The site on this target, a flavin reductase family protein from an unclassified Quinella, posed a problem of mixed chemistry. Glycine-rich stretches offered little side chain to grip, while aromatic, basic and acidic residues lay close by. A helical minibinder of 65 residues had to cover this surface without stranding polar groups. Nothing here was measured: every structure and outcome is a prediction.

Target sequence: MKREINPFDYAGEIFRALPGGILLTSEAEDCVNAMTIGWGTVGIEWGVPIFAAYVRTNRFTYELIERTGEFTVCAPIGEPSVDVRKAIALCGSKSGRDMDKIAKAGLHVVEAEIVRPPAIKELPLTFECRVVFTQEQPVKEISSRLAKKFYPASGEHSAPHVAYYGEILKAYIIED

Starting binder: MMTLKEKVEAQAEKLRRRIEERYGEPDLTVLSAIFNDPDDDENRDILEEYIELLDLIQEYEESQA

Computed backbone of the complex, before any changes:
């Protein structure tokens, strides 16, 4: 059961949840992926509610969103249980190409209402998003203090982020 | 020798020190940074230590039920 909500009423809940990790789902060609994210921006642009997702260009999620332009954001409400915290951590510790990752973390997908990527039962606060604008974030444009911390000059670990501005087409809480 | 509560506290302190050495950041932003680069070997190690802490917390809570 999905209880429709106004995303404006829950932006603070998303912001409070991000430091502990929330999940971003994406899907292409019947391949579903859940990626743990700790960064995100909720706001309004072009007159619509937006979730901006930041994805490094070396992540499997980048490939999926580039192909489909759709994702979901799945967050806990309040303090997550230890089991949910472990699931979030496990989704953040594995390569995204493991099709069983969601189930191995003890999570259950729920069919979304509008977009192709699924919602997740155990992280019931859901935004269904469609990309309306994509912006590369060149490392040279980032302040040197932050760039040195997050984009050291070596390997794939220094890959820049792309900002995917997703219009929030549907927002709800899963209550089953 | 160590109780479950003492093990939880010791692991949490170890994790906090490891994160502060890497990022120098307040707790609010620390896990969020780790999730943004999971292929970094040090971040992967920190995340494994976090999972170990969560396991200890769960064991402690079950012992109190």
């Amino acid at each position: 059961m999905k209880r429709e909500i106004n995303p404006f009423d829950y932006a603070g809940e998303i912001f409070r949840a991000l430091p502990g990790g929330i999940l971003l789902t994406s899907e292409a060609e019947d391949c579903v992926n859940a990626m743990t994210i700790g960064w995100g921006t909720v706001g309004i642009e072009w007159g619509v509610p937006i979730f901006a997702a930041y994805v490094r260009t070396n992540r499997f999620t980048y490939e999926l969103i580039e192909r489909t332009g759709e994702f979901t954001v799945c967050a806990p409400i309040g303090e997550p249980s230890v089991d949910v915290r472990k699931a979030i951590a496990l989704c953040g510790s594995k390569s995204g190409r493991d099709m069983d990752k969601i189930a191995k973390a003890g999570l259950h997908v729920v069919e979304a209402e509008i977009v192709r990527p699924p919602a997740i039962k155990e992280l019931p606060l859901t935004f269904e998003c469609r990309v309306v604008f994509t912006q590369e974030q060149p490392v040279k444009e980032i302040s040197s203090r932050l760039a040195k911390k997050f984009y050291p000059a070596s390997g794939e670990h220094s890959a820049p982020h792309v900002a995917y501005y997703g219009e929030i087409l549907k927002a709800y809480i899963i209550e089953d | 020798m160590m109780t479950l509560k003492e093990k939880v506290e010791a692991q949490a302190e170890k994790l906090r020190r490891r994160i502060e050495e890497r990022y120098g950041e307040p707790d609010l932003t620390v896990l969020s940074a780790i999730f943004n680069d999971p292929d970094d070997d040090e971040n992967r190690d920190i995340l494994e230590e976090y999972i170990e802490l969560l396991d200890l917390i769960q064991e402690y809570e079950e012992s109190q039920a």

Each step altered the parent, meaning the best design up to that point, and was judged against it. Changed residues always belong to the binder, and the partners they touch belong to the target.

## Step 1: positions 32 and 47

The changes were Ser32 to Ala, in helix 2, and Leu47 to Tyr, in helix 3. The serine had lain against target Gly38 and made a backbone hydrogen bond with Pro19, while the leucine touched Ala89 and Ser93. The pair was computed to be unfavorable. Tyrosine kept the leucine's partners, but the Pro19 bond disappeared, as did one from binder Asn36 to target Arg56. The bulkier ring may have shifted the binder.

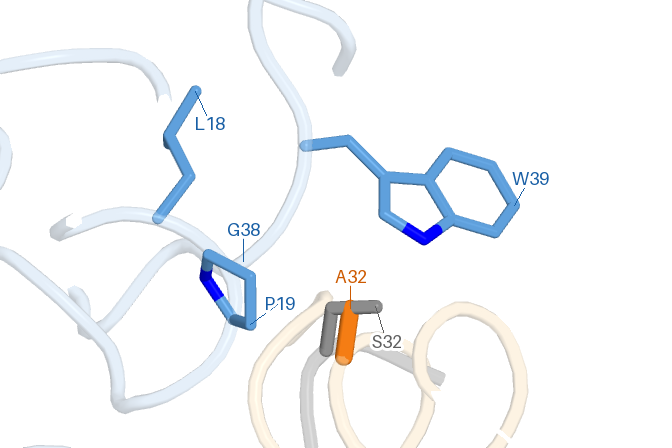
Ser32 to Ala near target Pro19 and Gly38, with the old side chain gray, the new one orange and target residues blue. Each close-up shows one of several predicted models, with close polar atoms joined by dashes; a bond that most other predictions lack is treated as absent in the text.

## Step 2: positions 35 and 61

Phe35 to Val altered a helix 2 residue covering target Gly21, Thr36 and Gly92, and Glu61 to Leu altered one that grazed Val82. The computed effect was unfavorable. Leucine remained peripheral, valine reached only Thr36, and binder Asn36 lost its bond to target His161. Glycines leave room for a broad ring, which valine probably could not fill.

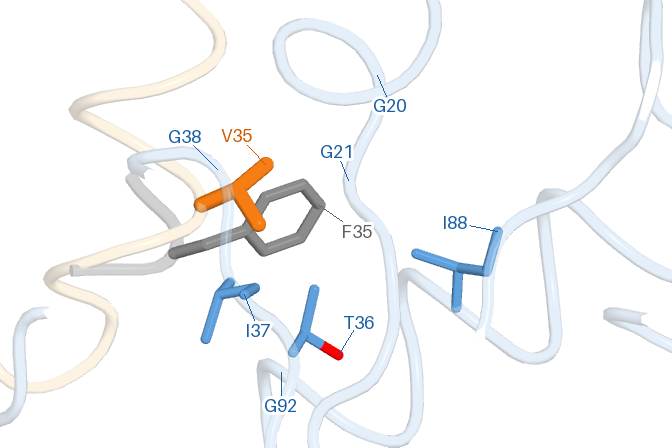
Phe35 to Val beside target Gly21, Thr36 and Gly92.

## Step 3: positions 35 and 47

Phe35 to Leu and Leu47 to Met revisited the ring over target Gly21, Thr36 and Gly92 and the side chain against Ala89 and Ser93. This too was computed to be unfavorable. Leu35 held only Thr36, Met47 held only Ala89, and binder Asn36 lost its hydrogen bonds. A new salt bridge from binder Asp39 to target Arg59 apparently could not offset these losses.

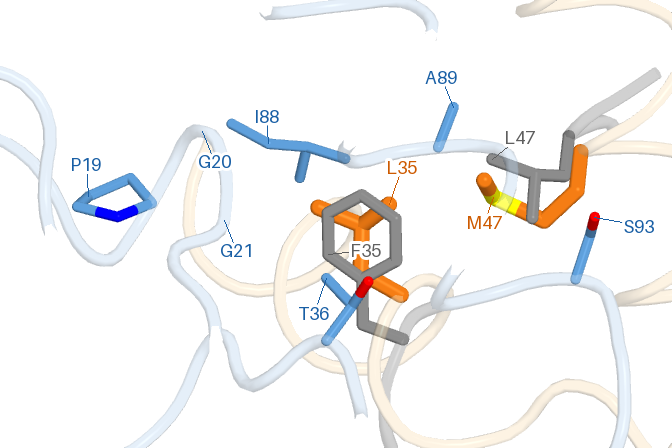
Phe35 to Leu and Leu47 to Met, with target Gly21, Thr36, Ala89 and Ser93.

## Step 4: positions 36 and 37

Asn36 to Gln and Asp37 to Asn fell where helix 2 entered a loop. Asn36 had touched target Trp39 and hydrogen-bonded to Arg56 and His161, and Asp37 had bonded to His157. Computed to be favorable, this design became the parent. Gln36 bonded to the backbone of target Gly38, Trp39 and Tyr54 as well as to His161, while Asn37 took over Arg56. Glutamine's extra methylene probably brought its amide within reach of that backbone, though the two changes were not separated.

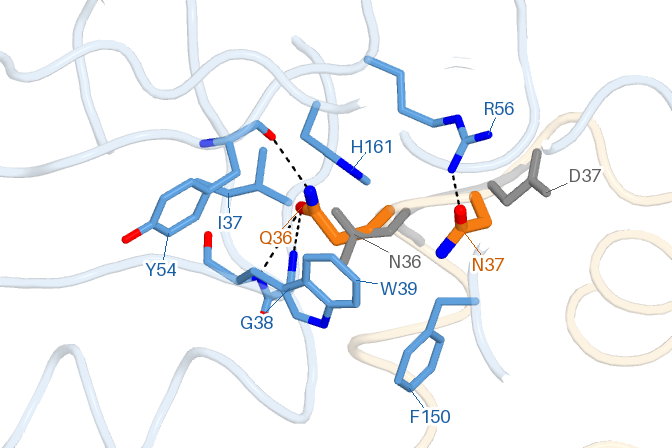
Asn36 to Gln and Asp37 to Asn among target Gly38, Trp39, Tyr54, Arg56 and His161.

## Step 5: positions 28 and 41

Next came Leu28 to Pro in helix 2 and Asp41 to Pro in helix 3. The leucine had no lasting partner, and the aspartate sat near the like charge of target Glu156. Together they were computed to be favorable, and both were kept. Pro28 met target Pro19, Pro41 brushed His157, and binder Arg44 formed a salt bridge with Glu156. Removing a repulsion may have helped, although binder Asp39 now approached Glu156. Prolines can also steady the start of a helix.

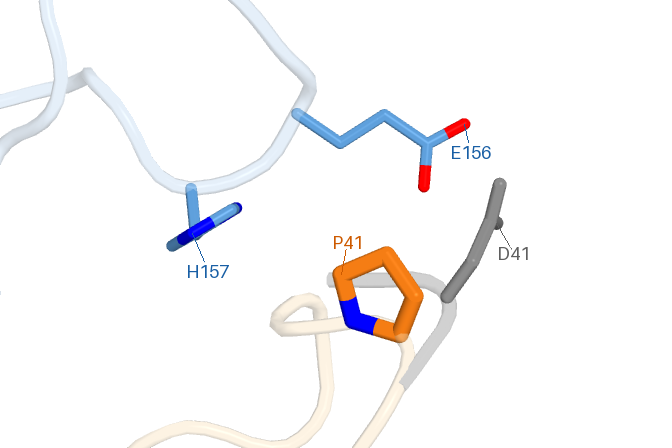
Asp41 to Pro near target Glu156 and His157.

## Step 6: positions 36 and 44

Gln36 to Met replaced the amide bonded to the target backbone and His161, and Arg44 to Lys replaced the partner of Glu156. The outcome was computed to be unfavorable. Methionine nestled among target Ile37, Gly38, Trp39, Tyr54 and His161, but its side chain made no hydrogen bonds, and lysine found no regular partner. Greasy contact seemingly did not repay the lost polar pairings.

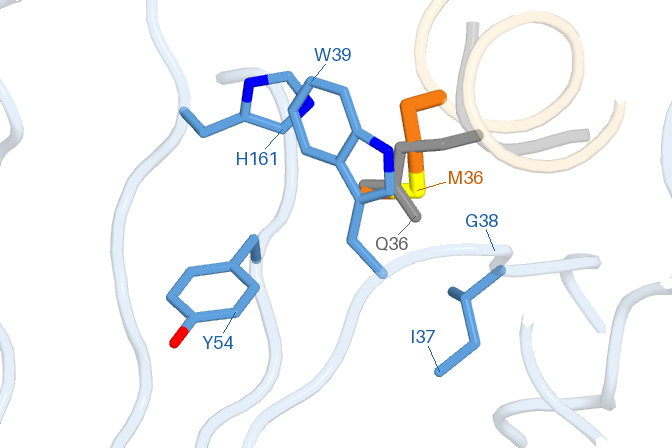
Gln36 to Met amid target Gly38, Trp39, Tyr54 and His161.

## Step 7: positions 31 and 54

Leu31 to Arg changed a residue resting on target Pro19, and Leu54 to Phe changed one lying across Val82, Arg85 and Lys86. The pair was computed to be about neutral, so the parent stayed. Arginine still touched Pro19. Phenylalanine added Ala89, but binder Tyr50 lost that same partner, so contact may simply have been traded.

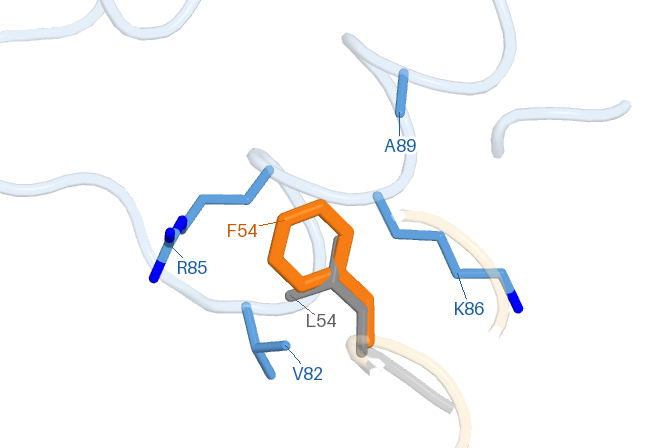
Leu54 to Phe against target Val82, Arg85, Lys86 and Ala89.

## Step 8: positions 39 and 40

In the loop, Asp39 to Thr and Asp40 to Gly removed two acids. Both had touched target His157, and Asp39 also lay against Glu156. The computed result was unfavorable. Thr39 hydrogen-bonded to Glu156, and the Gly40 backbone to Glu156 and His157. These seemingly better contacts do not explain the result, though glycine may have loosened the loop.

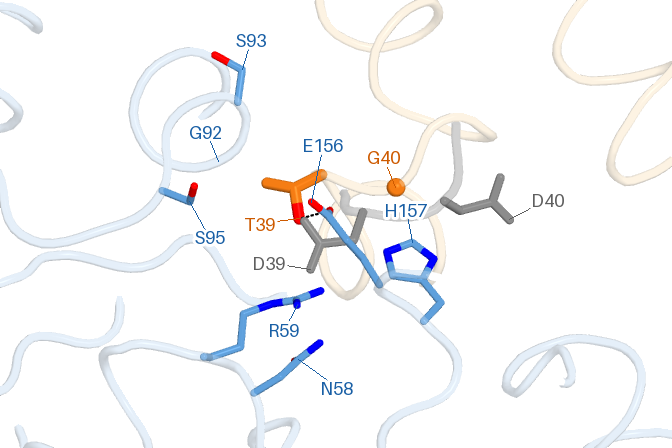
Asp39 to Thr and Asp40 to Gly near target Glu156 and His157.

## Step 9: positions 35 and 37

Phe35 to Leu was now paired with Asn37 to Gln. In this parent the ring spanned target Pro19, Gly20, Gly21, Thr36, Ile88 and Ala89, and the asparagine bonded to Arg56. The combination was computed to be strongly unfavorable. Gln37 kept Arg56 and added Phe150, whereas leucine again touched only Thr36, making the lost ring the likelier cause.

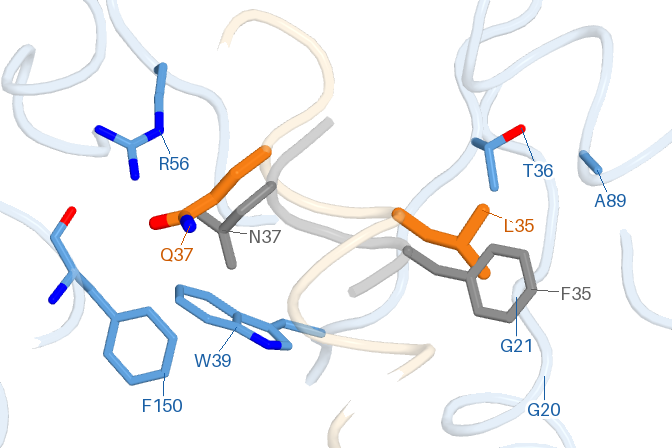
Phe35 to Leu and Asn37 to Gln, with target Gly20, Gly21, Thr36, Arg56 and Phe150.

## Step 10: positions 54 and 61

Leu54 to His and Glu61 to Asp both lay in helix 3, where the leucine covered target Val82, Arg85 and Lys86 and the glutamate skimmed Val82. They were computed to be unfavorable. Both kept their partners, although binder Pro28 left target Pro19. Polar histidine may suit valine and the hydrocarbon stems of arginine and lysine less well than leucine or phenylalanine did.

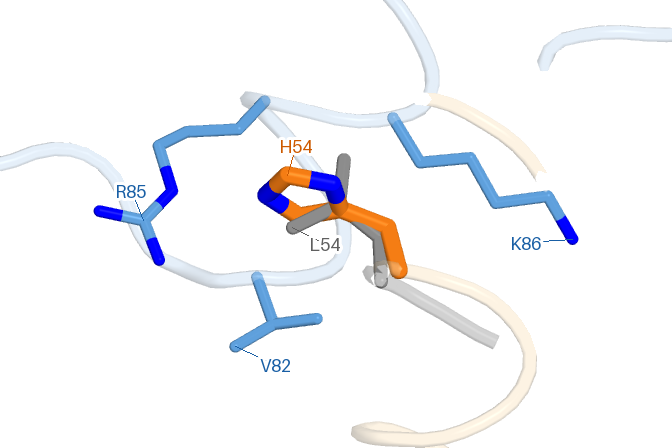
Leu54 to His beside target Val82, Arg85 and Lys86.

## Step 11: positions 47 and 61

Leu47 to Phe and Glu61 to Val concerned residues that now only brushed target Gly92 and Val82, respectively. The design was computed to be unfavorable. Valine made no consistent contact. Phe47 reached target Ala89 while binder Phe35 lost it, suggesting that the rings competed for space.

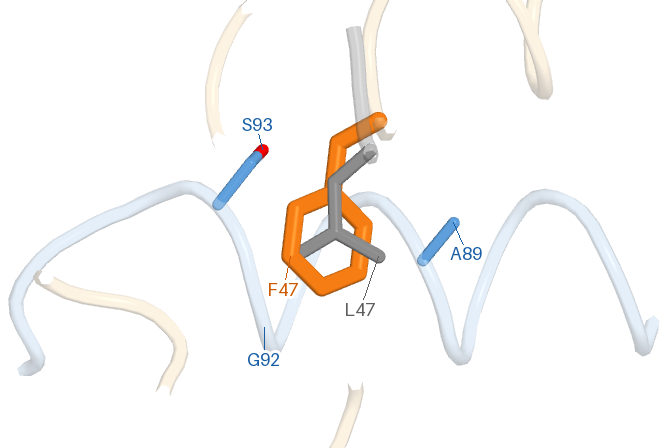
Leu47 to Phe near target Ala89, Gly92 and Ser93.

## Step 12: positions 32 and 47

Ser32 to Ala returned, this time with Leu47 to Ile. The serine rested against target Gly38, and the leucine just reached Gly92. This pairing was computed to be favorable and became the parent. Alanine kept Gly38, and isoleucine settled against Ala89 without displacing binder Phe35. Compact isoleucine may fit there, and alanine favors helices. Step 1 had a different parent, so it cannot assign the credit.

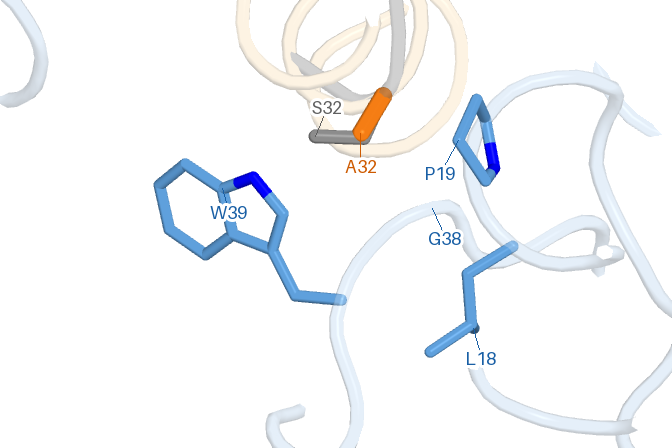
Ser32 to Ala beside target Pro19, Gly38 and Trp39.

## Step 13: positions 37 and 47

Asn37 to Ser shortened the partner of target Arg56, and Ile47 to Phe enlarged the residue against Ala89. The computed effect was strongly unfavorable. Serine still bonded to Arg56, but the ring lay on Gly92 and Ser93 instead of Ala89. Binder Pro28 and Leu31 left target Pro19, and Gln36 lost its bond to the Trp39 backbone, hinting that helix 2 had shifted.

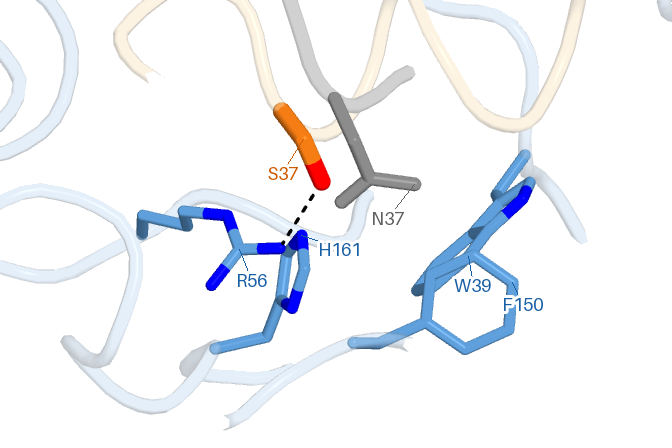
Asn37 to Ser near target Trp39, Arg56 and His161.

## Step 14: positions 35 and 41

Phe35 to Asn came with Pro41 to Ile. The ring had covered target Gly20, Gly21, Thr36 and Ala89, while the proline grazed His157. These changes were computed to be highly unfavorable. The binder could not be placed reliably, so no new contacts could be read. Losing the ring was a plausible cause, but the proline may also have mattered.

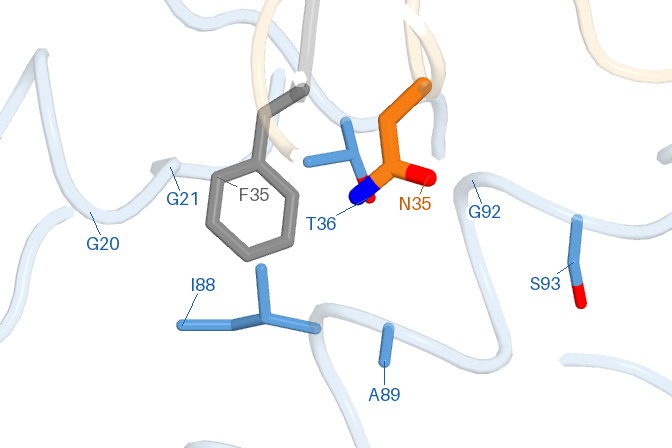
Phe35 to Asn, with target Gly20, Gly21, Thr36 and Ala89.

## Step 15: positions 35 and 38

Phe35 to Gln altered the same ring, and Pro38 to Phe altered a loop residue against target Gly92. Again the computed outcome was strongly unfavorable. Gln35 only skimmed the glycine patch, and binder Gln36 lost its bond to target His161. Phe38 touched Gly92 and Ser93, but a ring there apparently could not stand in for one at 35.

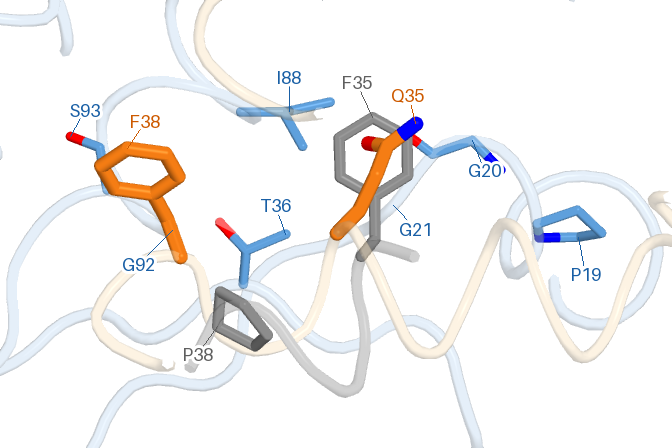
Phe35 to Gln and Pro38 to Phe near target Gly20, Gly21, Gly92 and Ser93.

## Step 16: positions 57 and 58

Ile57 to Trp and Gln58 to Leu lay late in helix 3, where the isoleucine brushed target Val82 and the glutamine bonded to Asp83. The computed effect was roughly neutral, and neither was kept. Both new side chains leaned on Val82, and leucine also touched Asp83. Added nonpolar contact perhaps balanced the lost hydrogen bond.

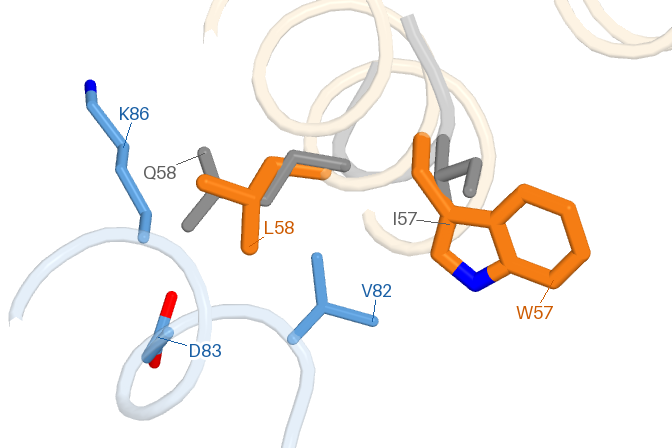
Ile57 to Trp and Gln58 to Leu beside target Val82, Asp83 and Lys86.

## Step 17: positions 36 and 47

Gln36 to Arg replaced the amide bonded to target Gly38, Trp39, Tyr54 and His161, while Ile47 to Thr made the neighbor of Ala89 polar. This was computed to be severely unfavorable. No trustworthy placement of the binder emerged. Arginine is long, charged and unable to accept hydrogen bonds, so it probably fitted poorly, though threonine may have contributed.

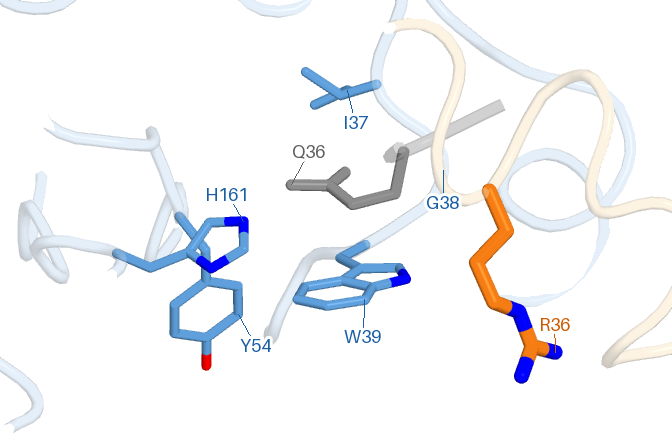
Gln36 to Arg among target Gly38, Trp39, Tyr54 and His161.

## Step 18: positions 38 and 58

Pro38 to Lys and Gln58 to Asn changed the residues touching target Gly92 and bonding to Asp83, respectively. The pair was computed to be strongly unfavorable. Asn58 kept the Asp83 bond. Lys38 bonded to the backbone of target Lys94 but lay against Arg59 and near Lys101, and binder Pro28 and Leu31 left target Pro19. Charge repulsion or a less rigid loop could account for the result.

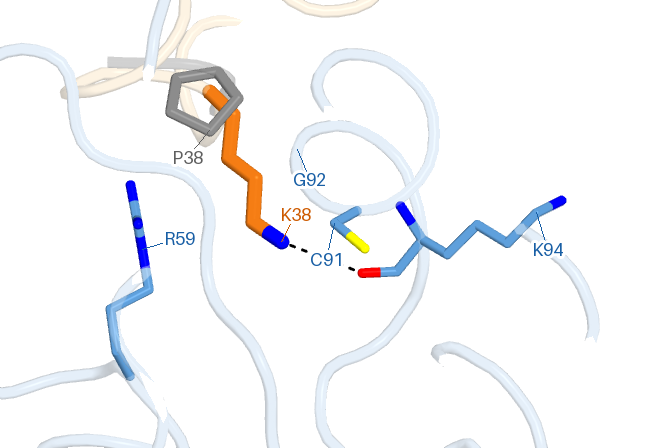
Pro38 to Lys near target Arg59, Gly92 and Lys94.

## The resulting design

The best design came from step 12 and carried Leu28 to Pro, Ser32 to Ala, Asn36 to Gln, Asp37 to Asn, Asp41 to Pro and Leu47 to Ile. It was computed to be far more favorable than the start, with a confidently predicted interface.

Final binder: MMTLKEKVEAQAEKLRRRIEERYGEPDPTVLAAIFQNPDDPENRDIIEEYIELLDLIQEYEESQA

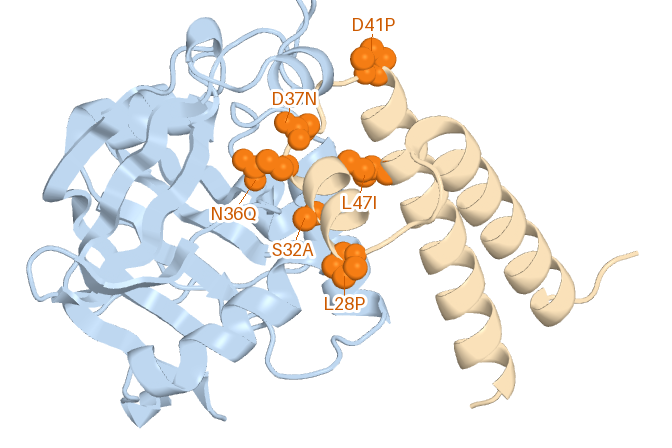
The final complex, with the target pale blue, the binder pale orange and side chains that differ from the start as orange spheres.

## What the predictions favor

The predictions favor a binder anchored by positions 35 and 36: phenylalanine across target Gly20, Gly21, Thr36 and Ala89, and glutamine bonded to His161 and the backbone of Gly38, Trp39 and Tyr54. Every design that replaced either residue fared worse, although each carried a second change.

Around this core, they favor a small residue at 32 against target Gly38, asparagine at 37 for Arg56, and prolines at 28, 38 and 41. Binder helix 3 suits arginine at 44 for target Glu156, isoleucine at 47 for Ala89, a nonpolar residue at 54, and aspartate at 55 for Lys86. Positions 31, 57 and 58 appeared more tolerant.

The predictions argue against smaller or polar residues at 35, methionine or arginine at 36, aromatic rings at 47, and positive charge at 38 beside target Arg59 and Lys101.